# Design review: a minibinder against an Erysipelotrichia phosphoribosyltransferase domain protein

The target is a phosphoribosyltransferase domain-containing protein from an Erysipelotrichia bacterium, possibly a single domain of it.

Target sequence: MNPVFSKFEINKKIDGLAIYKYDDFLKEKLFLLKGCYDIEIAPIFLITFARYLKMKYHGYVIVPVPSYTKHDEIRGFNHVIEIFKCMGHKFYNILLKTSPLKQSDQPINKRSLINDILKINDGECLKNKKVLIVDDVYTTGMTIKKCIDLIEKFNPKSIKVLVLSKVEHKEETSL

The starting binder has 74 residues, forming two helices joined by an acidic loop: HHSAEERRRREREQLIAELRMLWEQMERVVEKLDEGGDGDDDDDDDDEDSEELEAELEELVDEYERIMREVASQ

In silico complex, binder last:
């Protein structure tokens, strides 16, 4: 895996960090964990950097992005939690995905549809906490931005984002 | 050609030495943060000492990552 430690902006207040370049080796290892249910390989992603990341995010608590894939339900474990647990932080597993079908009774009041599928449970525990949101791959960032919106309502001290990798979208406008 | 390789090796060794020094500084700051919040049933609060140490840690981390990227680019 190719470590890059790439910093990226999510909004004016919140930055993210991606550890690895999104390449075929990383995709293959993620497939072993997520698609082949090989929970024992989960530490290979971050164990080399676990002590560094523990210092970098000293005093943070971790809030994992919920997985709503059938893989997590079939596996009986959350692969995001397994990847990041080697850092040694306290986890608050309080973000939940809900079925869109069960949440359609309310009128749509210009809210994003993603807001209707993500909920936060017991968010009061985040008050005045330094919160680290973690996920395996950052693609468009829509899920993480919704997680941020939910978490901000509980007045955390700060929010940062850490992902294994960020998918790079070729931007042609700067040529 | 041989001397260009030696120059790259020496530059890399200097950068690695700087990373090691920064690592030790980060460890010391973390130790101080742990002492301030450890041993008491203090629940928080942020105070100005803790905030100064957290700011110092953030500066050390930023420098560590800058040098790491420089090593990776060689």
């Amino acid at each position: 895996m190719n470590p890059v430690f790439s910093k990226f902006e999510i909004n004016k207040k919140i930055d993210g960090l991606a550890i690895y370049k999104y390449d075929d080796f990383l995709k293959e290892k993620l497939f072993l964990l997520k698609g082949c249910y090989d929970i024992e390989i989960a530490p290979i992603f971050l164990i080399t950097f676990a002590r560094y990341l523990k210092m970098k995010y000293h005093g943070y608590v971790i809030v994992p992005v919920p997985s709503y894939t059938k893989h997590d339900e079939i596996r009986g474990f959350n692969h995001v939690i397994e990847i990041f647990k080697c850092m040694g932080h306290k986890f608050y597993n309080i973000l939940l995905k809900t079925s869109p079908l069960k949440q359609s009774d309310q009128p749509i009041n210009k809210r994003s549809l993603i807001n209707d599928i993500l909920k936060i449970n017991d968010g009061e525990c985040l008050k005045n906490k330094k919160v680290l949101i973690v996920d395996d791959v950052y693609t468009t960032g829509m899920t993480i931005k919704k997680c941020i919106d939910l978490i901000e309502k509980f007045n955390p001290k700060s929010i940062k984002v850490l992902v294994l990798s960020k998918v790079e979208h070729k931007e042609e406008t700067s040529l | 050609h041989h001397s260009a390789e030696e120059r790259r090796r020496r530059e890399r060794e200097q950068l690695i030495a700087e990373l090691r020094m920064l690592w030790e500084q980060m460890e010391r700051v973390v130790e101080k943060l742990d002492e301030g919040g450890d041993g008491d049933d203090d629940d928080d609060d942020d105070d100005e000492d803790s905030e100064e140490l957290e700011a110092e840690l953030e500066e050390l981390v930023d420098e560590y990552e800058r040098i790491m990227r420089e090593v990776a680019s060689q």

The target's site combines a helical stretch (Arg51, Tyr52, Met55, Lys56), loop residues (Asn2 to Phe5, Phe49, His58) and strand residues (Lys7, Leu17, Lys130). All structures and binding outcomes here come from prediction, not measurement. Each design makes substitutions in the parent, the best binder up to that point.

## 1. Positions 30 and 69

Changing valine 30 to tyrosine and arginine 69 to phenylalanine is predicted to diminish binding. On the first helix, Tyr30 keeps the target's Met55 and His58 and adds Arg51 and Lys54. On the second, Phe69 trades a hydrogen bond to the target's Phe5 backbone for packing against Phe5 and Lys7. Binder residues Met26, Asp34 and Glu54 lose contacts, suggesting that the added rings shift the fit.

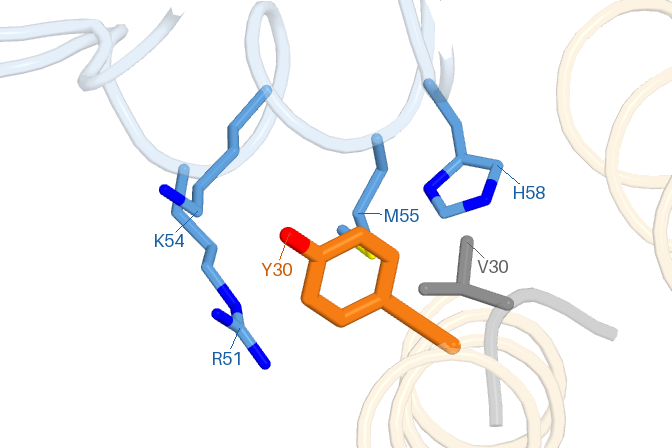
Valine 30 to tyrosine, with the old side chain gray, the new one orange, and target Arg51, Lys54, Met55 and His58 blue. The close-ups each come from a single predicted structure, whose polar contacts are dashed; only those that persist from model to model count as bonds in the text.

## 2. Position 64

Tyrosine 64 to phenylalanine leaves predicted binding about the same. Either ring rests against the target's Tyr52, so the hydroxyl appears dispensable. The parent is retained.

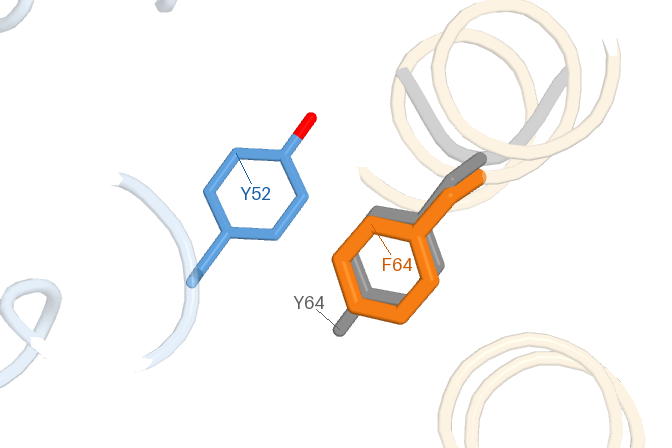
Tyrosine 64 to phenylalanine, beside target Tyr52.

## 3. Position 58

For glutamate 58 to arginine, the predicted effect is strongly negative. The glutamate, on the second helix, forms a salt bridge with the target's Lys160, whereas the variant cannot be placed reliably. Repulsion near this lysine-rich surface is a plausible cause.

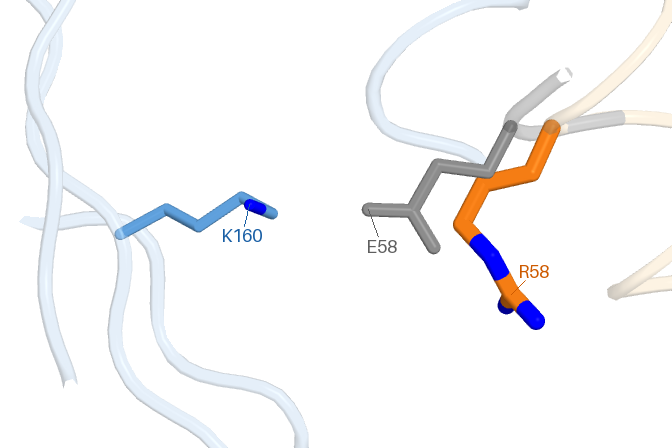
Glutamate 58 to arginine, with target Lys160.

## 4. Positions 61 and 69

Together, valine 61 to glutamine and arginine 69 to tyrosine are predicted to diminish binding sharply. In the parent, Val61 lies against the target's Lys56 and Arg69 hydrogen-bonds to its Phe5 backbone. No dependable bound arrangement emerges, and either substitution could be responsible.

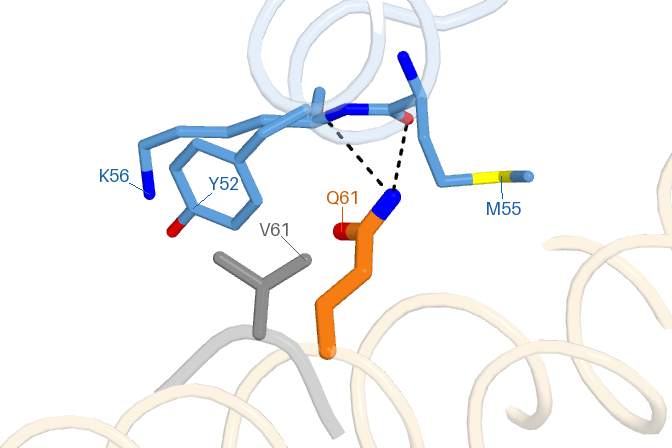
Valine 61 to glutamine, with target Tyr52, Met55 and Lys56.

## 5. Positions 58 and 65

Glutamate 58 to serine with glutamate 65 to glutamine has a large negative predicted effect. The parent's Glu65 packs against and hydrogen-bonds to the target's Tyr52 while pairing with its Lys56. The variant's placement is uncertain, but neutral side chains cannot preserve the salt bridges to target Lys56 and Lys160.

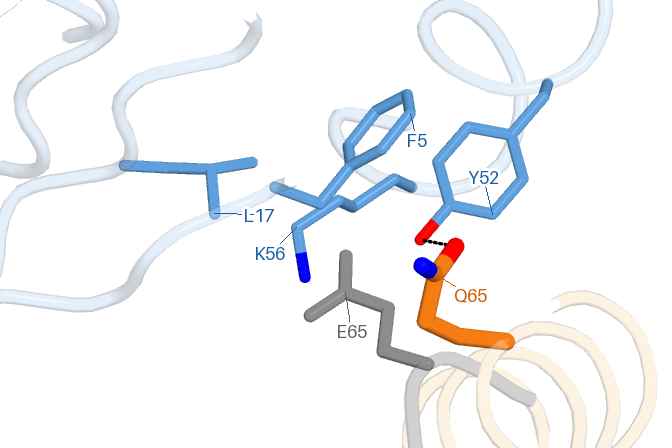
Glutamate 65 to glutamine, with target Phe5, Leu17, Tyr52 and Lys56.

## 6. Positions 58 and 65

Glutamate 58 to alanine plus glutamate 65 to serine is predicted to diminish binding greatly, again without a trustworthy complex. These shorter residues remove the same charges facing target Lys160 and Lys56. The helix probably needs its acidity, although position 65's share is not isolated.

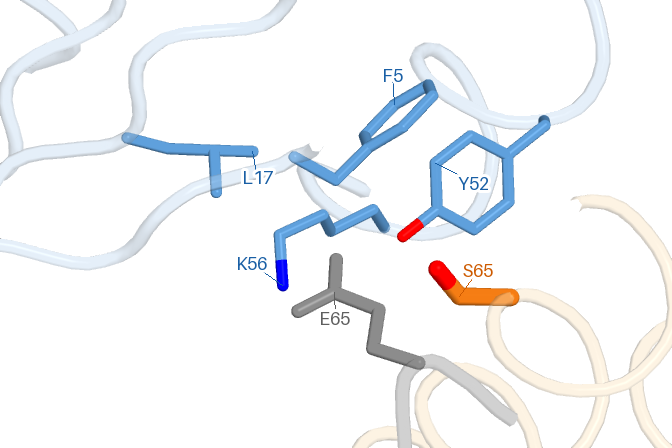
Glutamate 65 to serine, with target Phe5, Leu17, Tyr52 and Lys56.

## 7. Positions 45 and 61

Aspartate 45 to tyrosine and valine 61 to alanine are together predicted to boost binding, and this design becomes the parent. Loop position 45 has no lasting target contact before or after. Ala61 still meets the target's Lys56, and its backbone now hydrogen-bonds to target Tyr52. The binder's Glu65 and Arg69 gain packing against target Phe5 and Val4, respectively. A smaller residue at 61 may let the helix settle closer, but the loop substitution could also contribute.

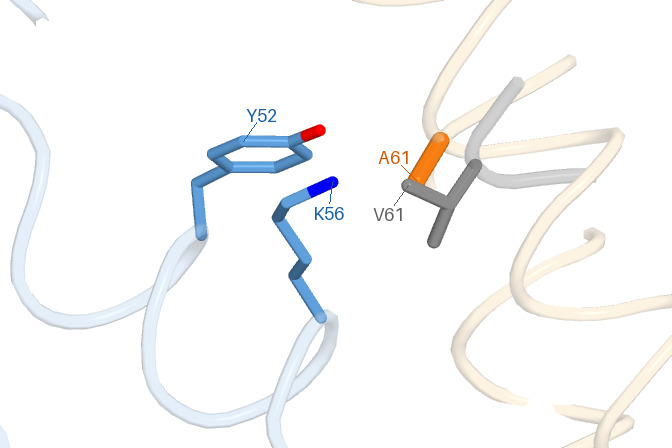
Valine 61 to alanine, beside target Tyr52 and Lys56.

## 8. Positions 27 and 57

The predicted effect of glutamate 27 to glutamine with leucine 57 to methionine is neutral. Gln27 stays against the target's Met55. Met57 packs against target Met55 and Lys56, which leucine only grazes, and the binder's Ala72 reaches target Pro3. The extra contact brings no evident benefit, and neither substitution is kept.

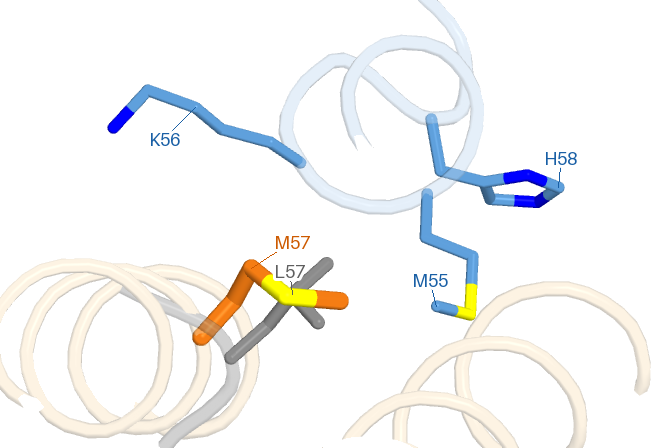
Leucine 57 to methionine, with target Met55, Lys56 and His58.

## 9. Position 72

Alanine 72 to valine makes little difference to predicted binding. Near the end of the second helix, valine rests on the target's Pro3, which alanine merely brushes. This contact may be too peripheral to matter, and alanine stays.

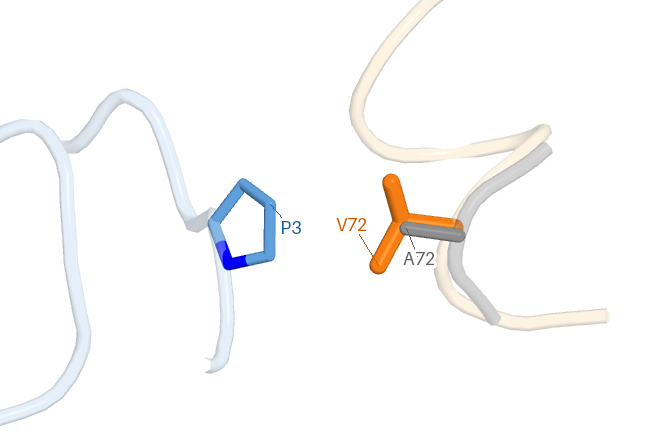
Alanine 72 to valine, beside target Pro3.

## 10. Position 27

With glutamate 27 to leucine, predicted binding is essentially unchanged and the parent stands. Leucine lies against the target's Met55 as glutamate and glutamine do, suggesting that this position needs no charge.

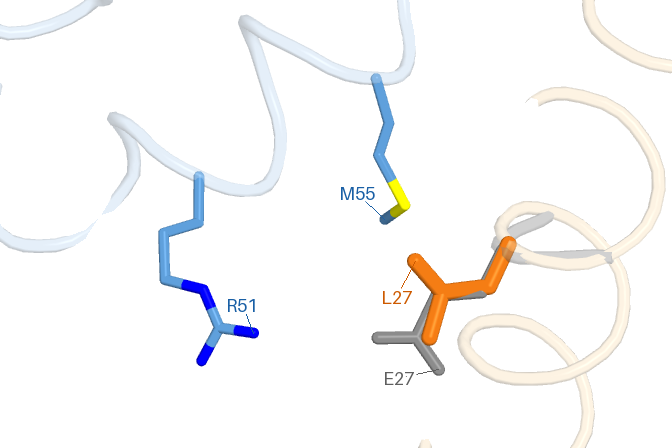
Glutamate 27 to leucine, with target Arg51 and Met55.

## 11. Positions 44 and 62

Aspartate 44 to glutamine and aspartate 62 to glutamate have a neutral predicted effect and are not carried forward. Loop position 44 remains without a stable partner, while either acid at 62 forms a salt bridge with the target's Lys7.

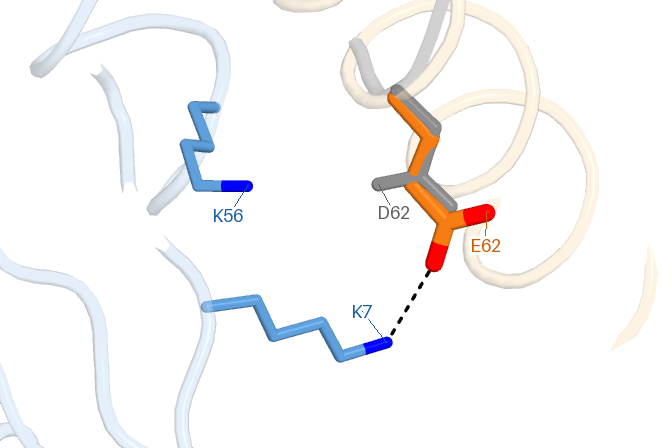
Aspartate 62 to glutamate, with target Lys7 and Lys56.

## 12. Positions 58 and 61

Combining glutamate 58 to arginine with alanine 61 to glycine is predicted to diminish binding. Arg58 forfeits the salt bridge to target Lys160. Gly61 keeps the backbone hydrogen bond to target Tyr52 but no longer touches Lys56. A new hydrogen bond from the binder's Arg69 to the target's Val4 backbone does not compensate. Design 3 implicates the arginine, though glycine may also loosen the helix.

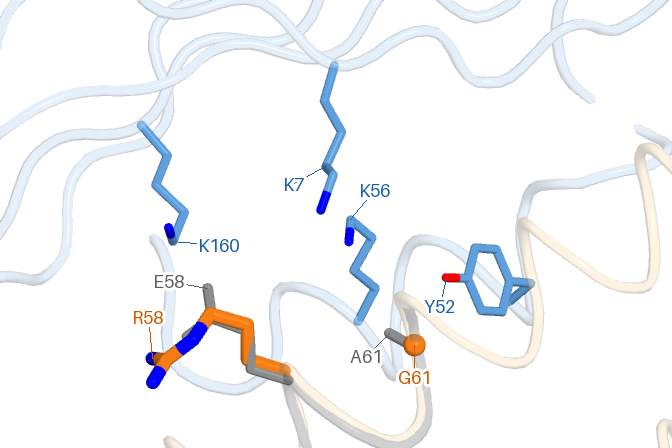
Alanine 61 to glycine and glutamate 58 to arginine, with target Lys7, Tyr52, Lys56 and Lys160.

## 13. Position 61

Alanine 61 to serine leaves predicted binding level with the parent. Serine retains alanine's contacts, adds packing against target Tyr52 and hydrogen-bonds to target Lys56. The cost of stripping water from its hydroxyl may offset these gains. Alanine is kept.

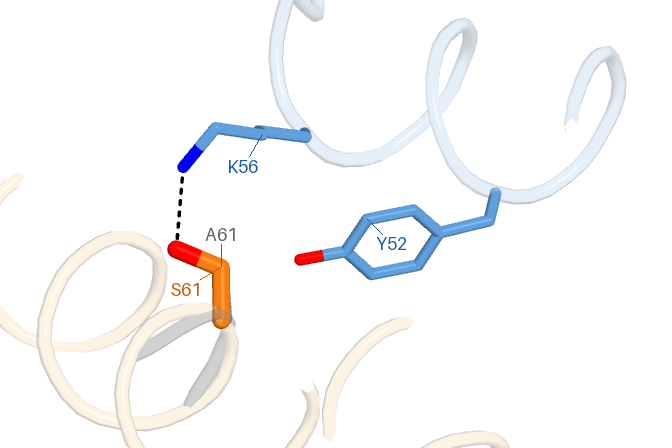
Alanine 61 to serine, beside target Tyr52 and Lys56.

## 14. Position 23

For tryptophan 23 to leucine, the predicted effect is positive, making this the new parent. Leucine, on the first helix, touches the same target residues: Arg51, Tyr52 and Met55. Elsewhere, the binder's Met26 gains target Lys56, Ala72 gains target Pro3, and Ala61 shifts its packing from target Lys56 to Tyr52. Removing the bulky ring may seat both helices better. The binder's Glu58 loses its salt bridge to target Lys160, so that particular pairing appears not to be essential.

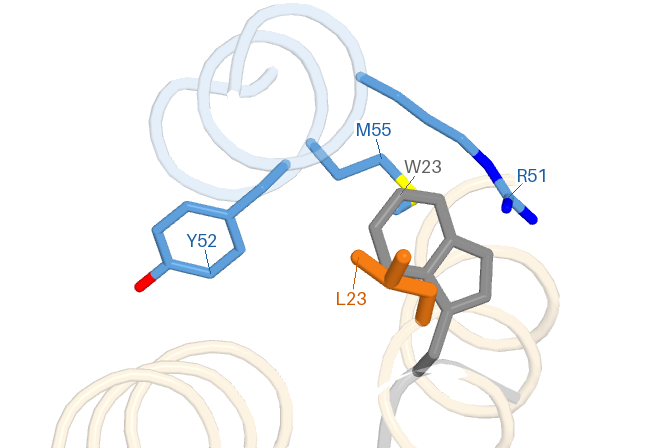
Tryptophan 23 to leucine, with target Arg51, Tyr52 and Met55.

## 15. Positions 33 and 57

Leucine 33 to phenylalanine with leucine 57 to arginine is predicted to diminish binding. Phe33 only skims the target's His58, where leucine packs. Arg57 replaces a glancing contact with hydrogen bonds to the backbone of target Met55 and His58, but brings positive charge near target Lys130. The binder's Glu65 also loses target Leu17. Poorer packing, repulsion or both could explain the result.

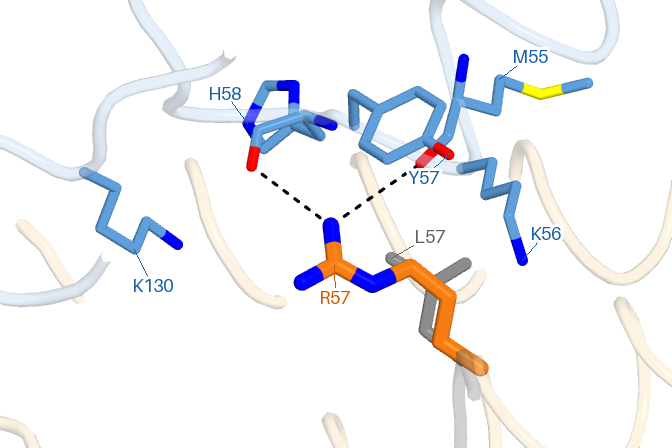
Leucine 57 to arginine, with target Met55, Lys56, Tyr57, His58 and Lys130.

## 16. Position 26

Methionine 26 to valine has a negative predicted effect. Methionine spans the target's Tyr52, Met55 and Lys56, while valine reaches only Met55. The binder's neighbouring Leu23 also loses target Arg51 and Met55. A long, flexible side chain seems to hold this part of the helix against the target.

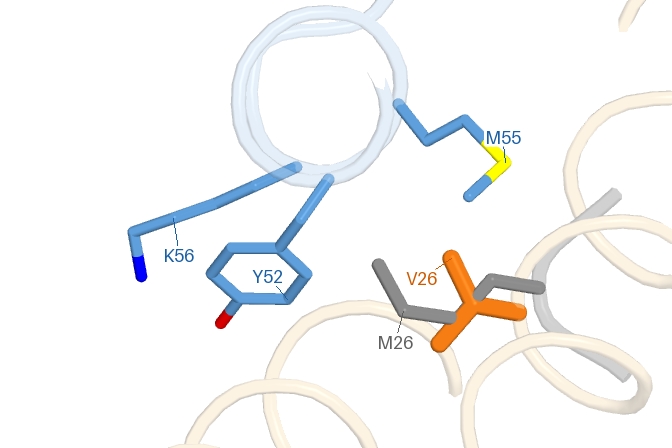
Methionine 26 to valine, with target Tyr52, Met55 and Lys56.

## 17. Position 72

Alanine 72 to asparagine is predicted to leave binding much as it is, and is not adopted. Both residues touch the target's Pro3, and the binder's Glu27 loses its packing against target Met55 at no apparent cost. This helix end seems tolerant of polar and nonpolar residues alike.

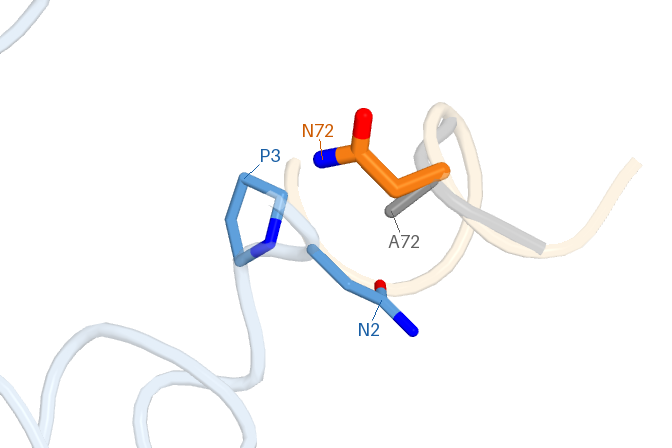
Alanine 72 to asparagine, with target Asn2 and Pro3.

## 18. Positions 23 and 68

Leucine 23 to lysine and methionine 68 to phenylalanine are together predicted to diminish binding severely. Lys23 keeps target Met55 but loses packing against Arg51 and Tyr52, and places its charge beside that arginine. Phe68 retains target Phe5 and Phe49 and adds Pro3, which the binder's Ala72 loses. Restored contacts from Glu58 to target Lys160 and from Ala61 to target Lys56 do not rescue the design. Repulsion at 23 is a likely cause, but the substitutions are not separated.

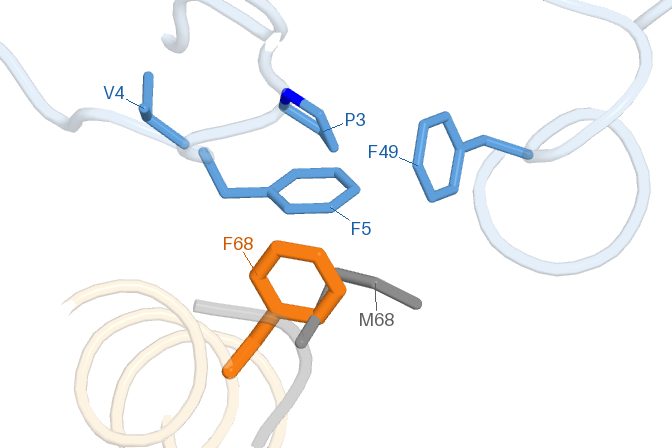
Methionine 68 to phenylalanine, with target Pro3, Val4, Phe5 and Phe49.

## The resulting binder and what the target favors

Design 14 is the best overall, carrying tryptophan 23 to leucine, aspartate 45 to tyrosine and valine 61 to alanine. Its predicted binding is far better than the starting binder's, and its interface is modelled with confidence.

Final sequence: HHSAEERRRREREQLIAELRMLLEQMERVVEKLDEGGDGDDDDDYDDEDSEELEAELEELADEYERIMREVASQ

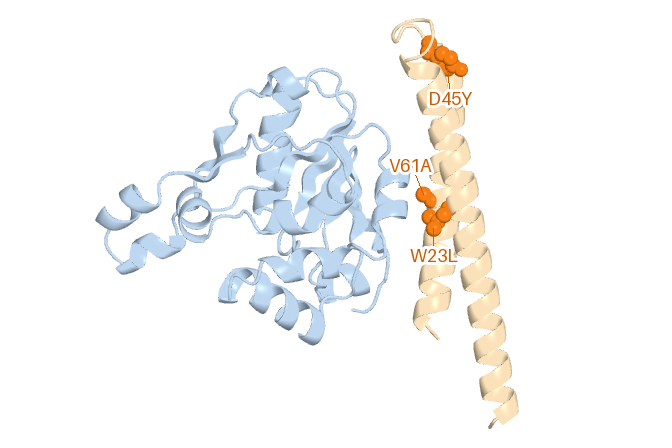
The final complex, with the target pale blue, the binder pale orange and side chains that differ from the start as orange spheres.

On the binder's first helix, the predictions favor nonpolar, nonaromatic side chains along the target's Arg51, Tyr52, Met55 and His58. Leucine is preferred to tryptophan at 23, and methionine to valine at 26. Val30 and Leu33 extend this surface, although the evidence against rings there comes only from paired substitutions.

On the second helix, they favor a small residue at 61, alanine or serine, and accept tyrosine or phenylalanine at 64, both positions facing target Tyr52. The binder's Met68 and Arg69 cover the region around target Phe5. Acids at 54, 62 and 65 meet target Lys130, Lys7 and Lys56, respectively. Glutamate is also favored at 58, perhaps for overall charge complementarity more than for a fixed salt bridge. Positions 27 and 72 are permissive.

The predictions argue against stripping acidity from the second helix or introducing positive charge near the target's Arg51, Lys130 or Lys160. They favor a close fit with compatible charges over simply adding contacts.